# Redesigning a nanobody against a DUF3151 protein

The target was a DUF3151 domain-containing protein from Actinomycetes.

Target sequence: MLAEGALADDKTVTAYAYARTGYHRGLDQLRRHGWKGFGPVPYSHQPNRGFLRCVAALARAAAAIGETDEYGRCLDLLDDCDPAARPALGL

Starting nanobody, numbered sequentially along its chain: QVQLVESGGGLVQAGGSLRLSCAASGSIGTINNMGWYRQAPGKQRELVAAILSDGSTDYADSVKGRFTISRGNAKNTVYLQMNSLSVEDTAVYYCAASVDVRLKSSGGYLLTAYWGQGTQVTVSS

Predicted starting complex, target first:
């Protein structure tokens, strides 16, 4: 989407870039500690918060450009990680 | 979208065996890792076993040597052979799959977890 057309303004493009970078860094850290792509990632554990905040930012960016399916998938990921994460992150 | 359907649960005497199956259908991405979690009443959902895309396996200490996870040839089915069952293995067993799903907005991927509805395993003494 962002590379293929300008459906969002410059701030939304920037938000995606930051969120994706943080998401990948957080994901690498989780995988290094044995996360299989499913199962708990508690928000109460400080090293996890960066990852969870980045997923929340991806959700907000998706909402801003009307990508409802993508928004829902981000929320599902947060809920799968920790049901407390969405309320803590204001989603 | 991926749907996961578990089967093979039931009532079994302590010392007995059960074999759980989980089949994934549909797809809008690549299924990577698959695994089994369980949740006993009043407890948190816990990892039982996982099998990675490269075929390597991981087991909870409490089931190591008694349970074996395996994956079907098409890699969309996972099995859990459970031997030497005890009352402490009583739980709802959930299949899980990790899927890379393409993001329309950025062209990247979001790791997405899918879960089955669960199958009850009850071990009587």
């Amino acid at each position: 989407m962002l590379a293929e057309g300008a459906l969002a303004d410059d701030k939304t493009v920037t938000a995606y870039a930051y969120a994706r970078t943080g998401y990948h860094r957080g994901l690498d850290q989780l995988r290094r500690h044995g996360w299989k792509g499913f199962g708990p990632v508690p928000y109460s554990h400080q090293p996890n918060r960066g990852f969870l905040r980045c997923v929340a930012a991806l959700a907000r960016a998706a909402a801003a450009i009307g990508e409802t399916d993508e928004y829902g998938r981000c929320l599902d990921l947060l809920d799968d990680c920790d049901p407390a994460a969405r309320p803590a992150l204001g989603l | 979208q991926v749907q996961l359907v578990e089967s093979g649960g039931g009532l079994v005497q302590a010392g007995g065996s059960l074999r759980l199956s989980c089949a994934a259908s549909g797809s809008i991405g690549t299924i990577n890792n698959m695994g089994w979690y369980r949740q006993a009443p009043g407890k948190q959902r816990e990892l039982v076993a996982a099998i990675l895309s490269d075929g390597s396996t991981d087991y909870a200490d409490s089931v190591k040597g008694r349970f074996t996870i395996s994956r079907g040839n098409a890699k969309n089915t996972v099995y859990l052979q459970m031997n030497s069952l005890s009352v402490e293995d009583t739980a709802v067993y959930y299949c899980a799959a990790s899927v890379d799903v393409r993001l329309k907005s950025s062209g990247g991927y979001l790791l997405t977890a899918y879960w089955g509805q669960g199958t009850q395993v009850t071990v009587s003494s």

All structures and all effects on binding described here were computed, not measured.

## Step 1: N33→L, K104→N and G107→M

The nanobody's N33, in CDR1, hydrogen-bonded to the backbone of target K36. In CDR3, K104 grazed target E67 and E70, while G107 had no lasting contact. Replacing them with leucine, asparagine and methionine was predicted to weaken binding, so the starting design remained the baseline.

The variant had no reliable pose. Leucine's side chain cannot hydrogen-bond as asparagine's does, but any of the substitutions could have contributed.

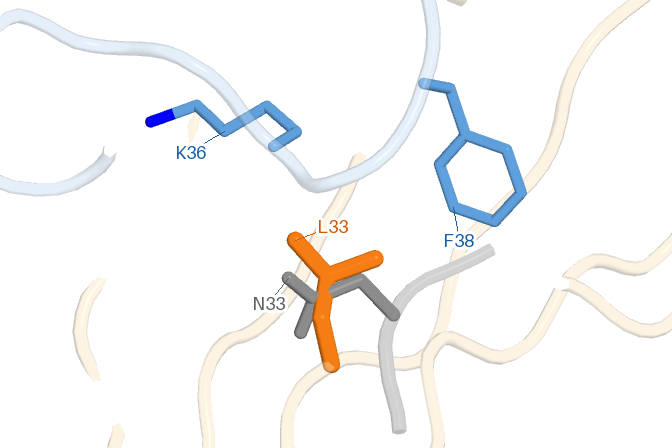
N33→L near target K36 and F38, with the old side chain gray, the new one orange and target residues blue. The close-ups each come from a single predicted structure, whose polar contacts are dashed; the text follows the consensus of the predictions, so the two can differ.

## Step 2: L52→Y

L52, in CDR2, rested against target K36. With tyrosine there instead, the design scored below the baseline and was dropped.

The model could not place it with confidence, leaving no contacts to explain the loss. Perhaps the larger ring fitted poorly in this version of the interface.

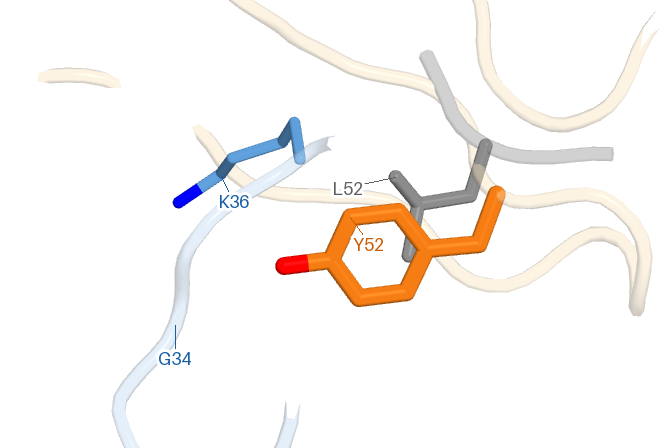
L52→Y beside target G34 and K36.

## Step 3: G35→D, A50→G and Y109→G

G35 in CDR1 brushed target F38, A50 in CDR2 lay against target K36, and Y109 in CDR3 skimmed target R20 and Y23. The triple variant was far less likely to bind, by the model, and the baseline stood.

No dependable complex emerged. A charge beside the target's hydrophobic F38 may have been costly, and the new glycines may have loosened the nanobody's structure.

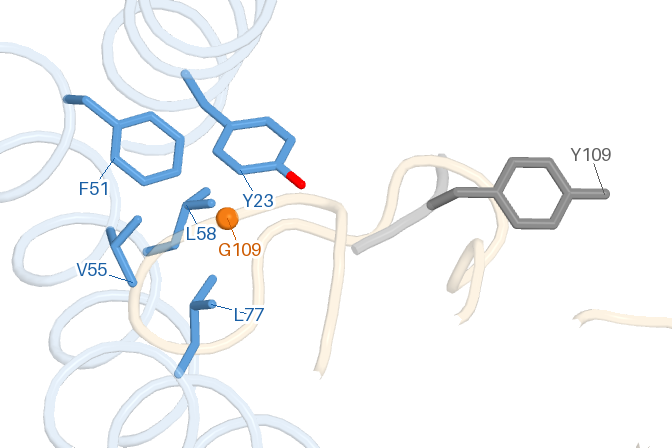
Y109→G laid onto the earlier design's pose, with target Y23, F51, V55, L58 and L77.

## Step 4: S105→H and A113→T

Both substitutions fell in CDR3, where S105 hydrogen-bonded to target Y16 and E70, and A113 sat against target F38 and D80. The pair was predicted to strengthen binding and became the new baseline.

H105 lay against target I65 and E67, hydrogen-bonding to the latter, while T113 made only glancing contact. In the framework, Y37 gained a hydrogen bond to the backbone of target G39, and L47 met target F38 and G39, although binder D58 lost its salt bridge to target K36. Either histidine's longer reach or the altered framework fit could explain the gain.

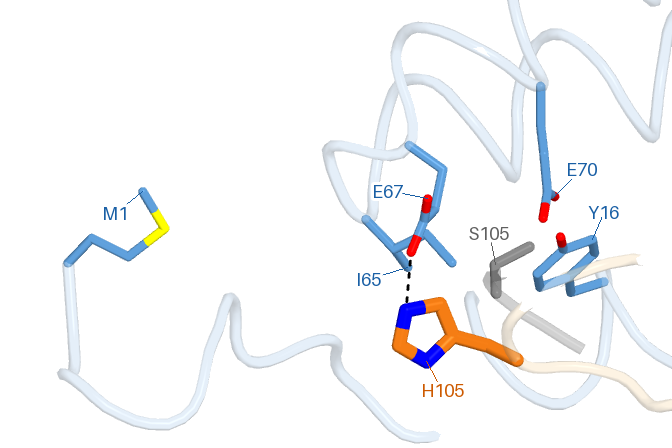
S105→H among target Y16, I65, E67 and E70.

## Step 5: N33→D

Binder N33 now touched target F38 as well as bonding to the backbone of K36. Changing it alone to aspartate sent the design far below the baseline, and it was discarded.

There was no trustworthy pose, but the chemistry is suggestive. Aspartate has nearly the shape of asparagine, yet it is charged and lacks the amide NH₂. The position probably needs that hydrogen-bond donor.

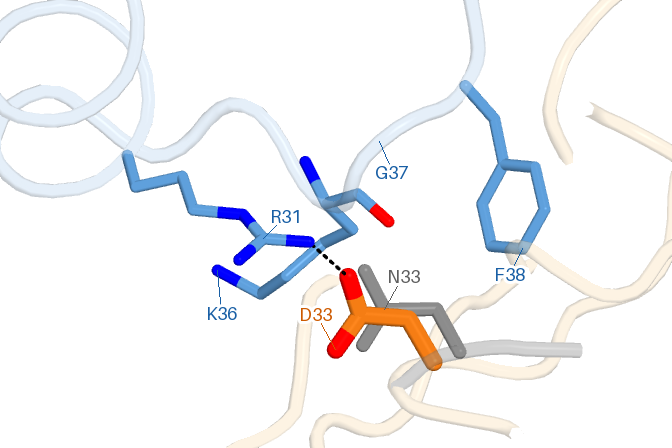
N33→D with target R31, K36, G37 and F38.

## Step 6: G107→Q

G107, in CDR3, had only a faint contact with target R20. Glutamine here was predicted to weaken binding greatly and was not kept.

The variant found no convincing placement, and so faint a contact hardly explains the drop. Glycine permits backbone angles that other residues resist, and the loop may have depended on them.

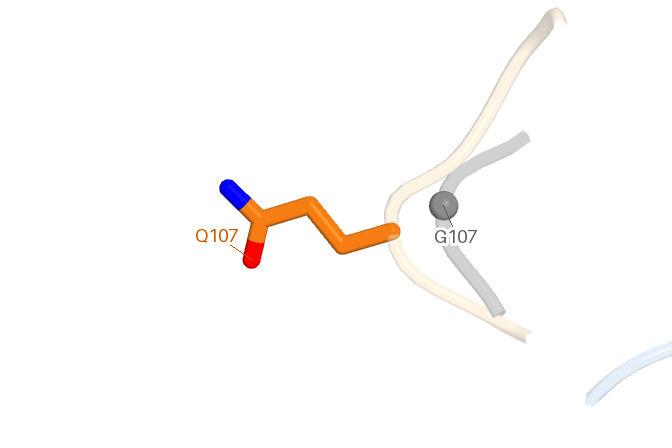
G107→Q, with no target residue close enough to be drawn.

## Step 7: D100→E, L103→T and K104→F

In CDR3, D100 formed a salt bridge with target R31, and L103 leaned on target E70. K104 touched target E67 and bonded to E70 through its own backbone. Changing all three left the design less likely to bind, by the model, so the baseline held.

T103 hydrogen-bonded to target Y16, and F104 met target I65 and E67. However, E100 had no stable partner, binder L47 left target F38 and G39, and binder H105 left target I65. These losses may have outweighed the new contacts.

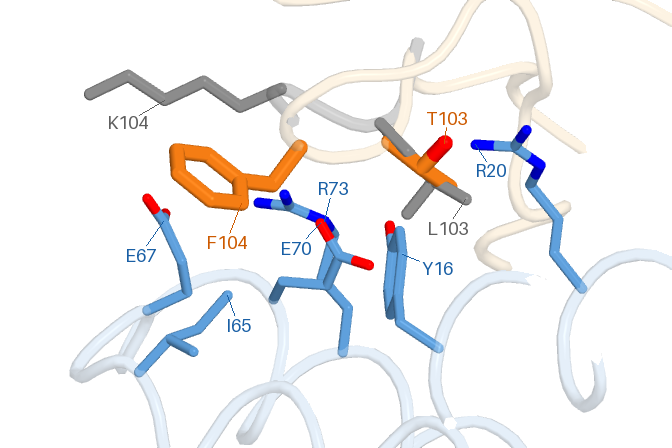
K104→F and L103→T near target Y16, I65, E67 and E70.

## Step 8: V101→I, H105→S and T113→G

Within CDR3, V101 rested on target R73, H105 engaged target I65 and E67, and T113 grazed target G37, F38 and D80. The combined substitutions scored below the baseline and were set aside.

I101 still met target R73, and G113 made little contact. The restored serine touched target Y16 and I65 but lacked histidine's bond to E67, and framework Y37 lost its bond to target G39. Undoing these gains from step 4 plausibly caused the decline.

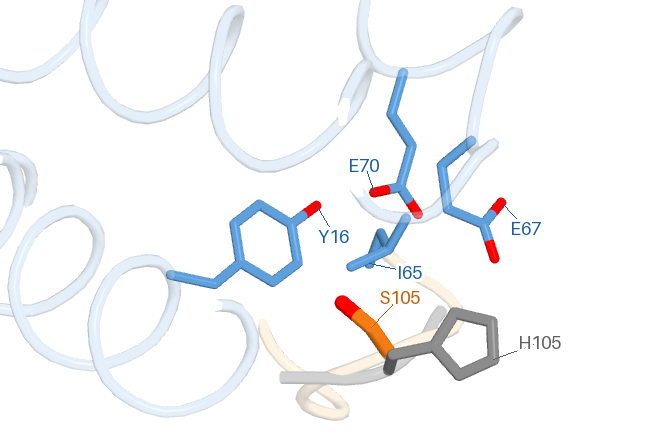
H105→S with target Y16, I65, E67 and E70.

## Step 9: N33→Q, L103→D and K104→N

Binder N33 held the backbone of target K36, while L103 and K104 lay along target E70 and E67. Predicted binding weakened sharply with these substitutions, and none was retained.

The model gave no credible pose. Aspartate may have been repelled by the target's glutamates, and glutamine, though still an amide, may have been too long to reproduce asparagine's bond.

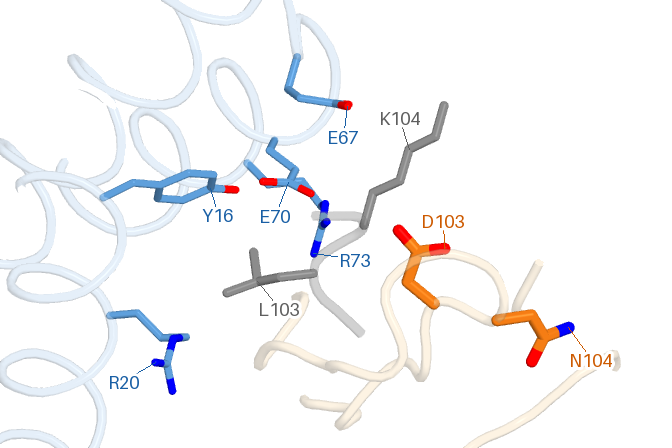
L103→D and K104→N laid onto the earlier design's pose, near target Y16, E67, E70 and R73.

## Step 10: L103→T and G108→F

In CDR3, L103 contacted target E70, and G108 only skimmed target R20 and H24. This variant scored above the baseline and replaced it.

T103 kept the contact with E70, while F108 settled among target Y16, R20, Y23, H24 and L58. The backbones of binder V101 and L110 also gained hydrogen bonds to target R73. A ring filling space that glycine had left open, among aromatic and aliphatic groups, is an appealing explanation, though neither substitution was tested alone.

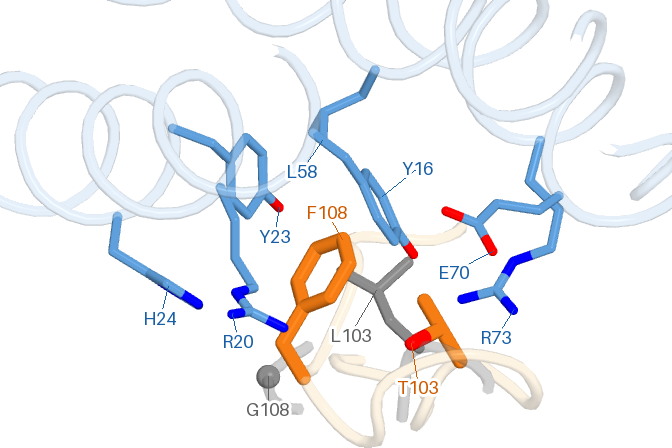
G108→F and L103→T with target Y16, R20, Y23, H24, L58 and E70.

## Step 11: D100→E and K104→F

Binder D100 still paired with target R31, whereas K104 no longer had a regular partner. Glutamate and phenylalanine at these CDR3 positions were predicted to weaken binding, leaving the baseline unchanged.

F104 spread across target Y16, I65, E67 and E70, but E100 lost the salt bridge, as in step 7. Hydrogen bonds from binder V101 to target R73 and from binder S106 to target Y16 also vanished. Glutamate preserved the charge, but its extra length may have disturbed the fit.

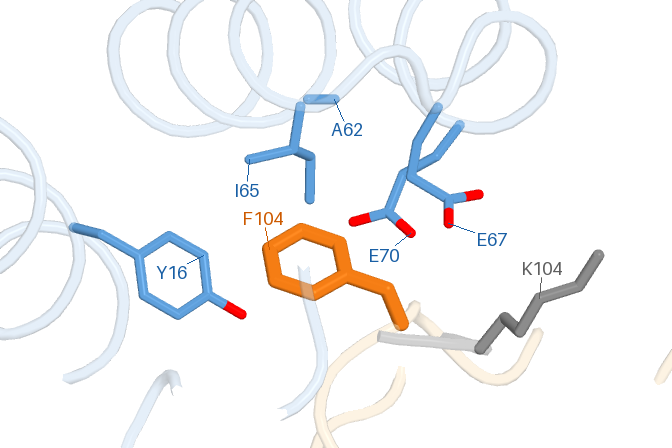
K104→F beside target Y16, A62, I65, E67 and E70.

## Step 12: H105→S, F108→G and T112→H

Along CDR3, H105 touched target E67, F108 occupied the patch around target Y23 and L58, and T112 hydrogen-bonded to target R73. Their replacement made the design much less likely to bind, by the model, and it went no further.

No pose could be trusted. Removing the ring probably emptied that patch, consistent with step 10, but the other substitutions may share the blame.

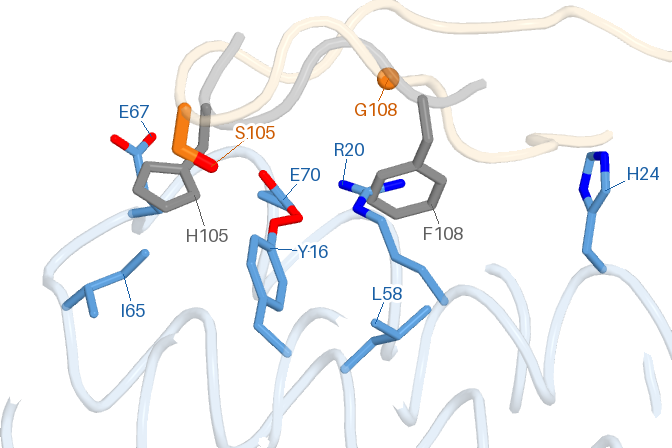
H105→S and F108→G with target Y16, R20, H24, L58 and E67.

## Step 13: L52→Y, R102→E and K104→F

L52 in CDR2 lay against target K36. In CDR3, R102 brushed target R73 and K104 had no persistent contact. Together, the substitutions were predicted to strengthen binding, and all were carried forward.

Y52 touched both K36 and F38 of the target, and K36 gained a salt bridge with binder D54 and a hydrogen bond with binder S56. F104 met target L2, Y16, A62 and E70 and bonded backbone to backbone with M1. E102 had no steady partner but may have relieved repulsion from target R73.

Y52 and F104 had both appeared in losing designs, so their value probably depended on context. Binder D100 also lost its salt bridge here, suggesting that this loss alone did not explain steps 7 and 11.

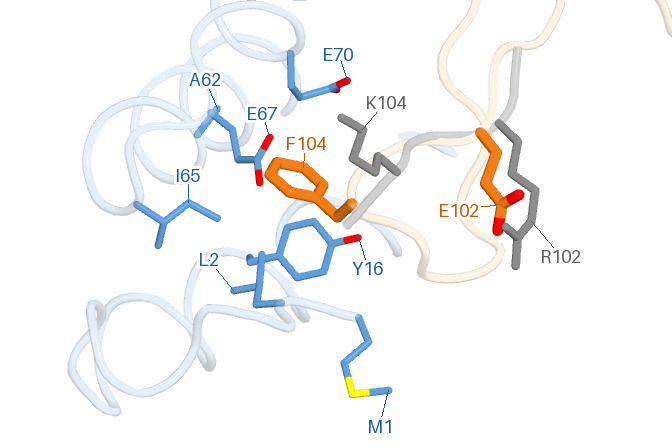
K104→F and R102→E with target M1, L2, Y16, A62 and E70.

## Step 14: Y52→N and S56→T

In CDR2, Y52 covered target K36 and F38, and S56 hydrogen-bonded to the same lysine. The double substitution scored below the baseline and was rejected.

N52 reached K36 but not F38, T56 merely grazed K36, and binder D54 lost its salt bridge. The likely cost was a looser hold on the target's lysine.

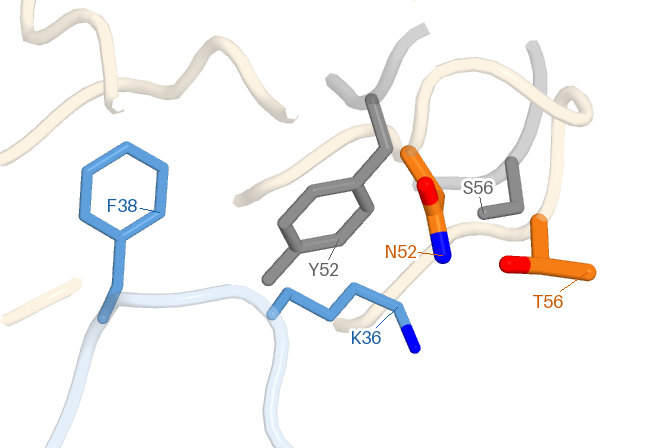
Y52→N and S56→T beside target K36 and F38.

## Step 15: N33→D and Y52→R

N33 in CDR1 and Y52 in CDR2 both engaged target K36 and F38. With aspartate and arginine in their places, modelled binding weakened and the baseline stayed.

D33 touched both target residues but made no backbone hydrogen bond. R52 bonded to the backbone of target W35, yet brought positive charge close to K36, which lost its links to binder D54 and S56. Repulsion and the missing donor could each have hurt.

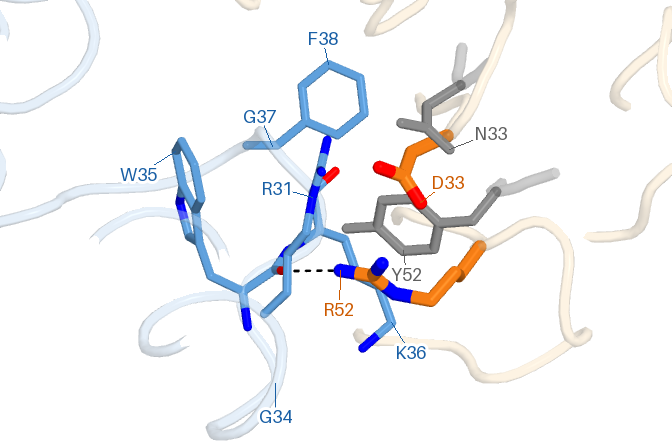
Y52→R and N33→D near target W35, K36, G37 and F38.

## Step 16: S106→F

S106, in CDR3, touched target M1 and hydrogen-bonded to target Y16. Phenylalanine made the design more likely to bind, by the model, and joined the baseline.

F106 itself had no lasting target contact, so the benefit was probably indirect. The backbones of binder V101 and E102 gained hydrogen bonds to target R73, and binder H105 met target Y16, suggesting that the loop had settled more favorably.

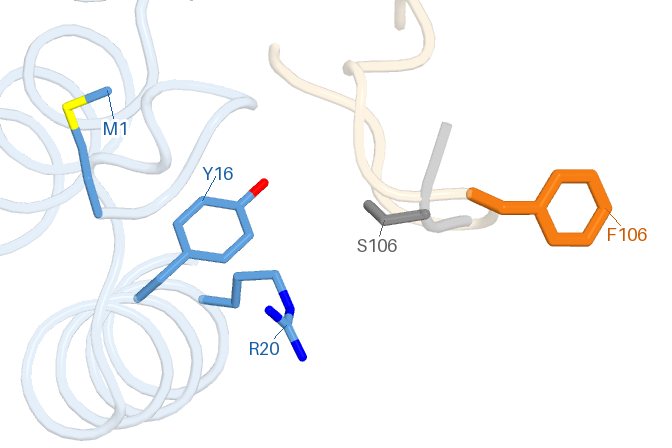
S106→F with target M1, Y16 and R20.

## Step 17: N33→L

Binder N33 still bonded to the backbone of target K36 and touched F38. Leucine, this time on its own, scored far below the baseline and was not adopted.

L33 lay against target G37 and F38, but the hydrogen bond was gone, as was the salt bridge from binder D54 to K36. Hydrophobic contact apparently could not replace them, even with a new bond from binder T113 to target D80.

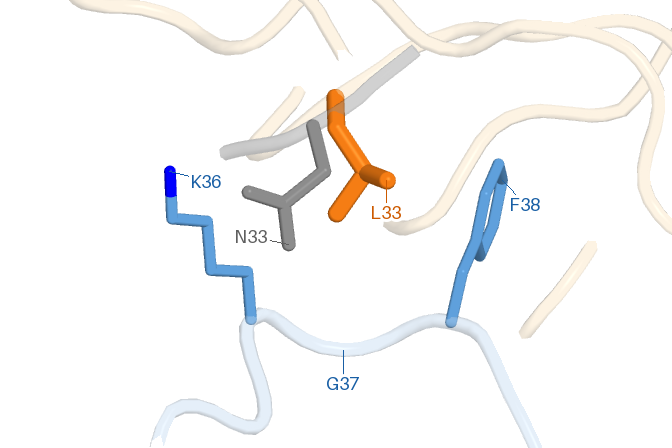
N33→L beside target K36, G37 and F38.

## The final design

The best design came from step 16 and scored far above the start, with a confidently predicted interface. It carried L52→Y, R102→E, L103→T, K104→F, S105→H, S106→F, G108→F and A113→T.

Final sequence: QVQLVESGGGLVQAGGSLRLSCAASGSIGTINNMGWYRQAPGKQRELVAAIYSDGSTDYADSVKGRFTISRGNAKNTVYLQMNSLSVEDTAVYYCAASVDVETFHFGFYLLTTYWGQGTQVTVSS

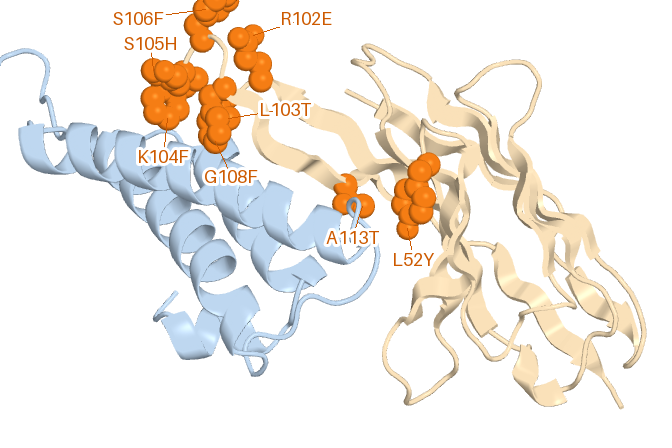
The final complex, with the target pale blue, the binder pale orange and side chains that differ from the start as orange spheres.

## What this target wants from a binder

At the target's W35 to G39 loop, the predictions favored precise polar contacts beside hydrophobic packing. Binder N33 supplied a short amide for the K36 backbone, and every design that replaced it scored lower. Binder D54 and S56 offered that lysine an acid and a hydroxyl, while Y37, L47 and Y52 gathered around target F38. Tyrosine at 52 was favored only alongside other changes.

On the target's helices, the predictions favored aromatic rings in CDR3: F108 against target R20, Y23, H24 and L58, and, in the right context, F104 against target Y16, I65, E67 and E70. Binder V101, E102, L110 and T112 hydrogen-bonded to target R73, L111 held target Y23 and W35, and F106 seemed to help by shaping the loop.

The predictions argued against replacing the binder's glycine at 107. More tentatively, because these changes came in groups, they disfavored acids at binder positions 35 and 103, glutamate at 100, removal of the rings at 108 and 109, and positive charge beside target K36.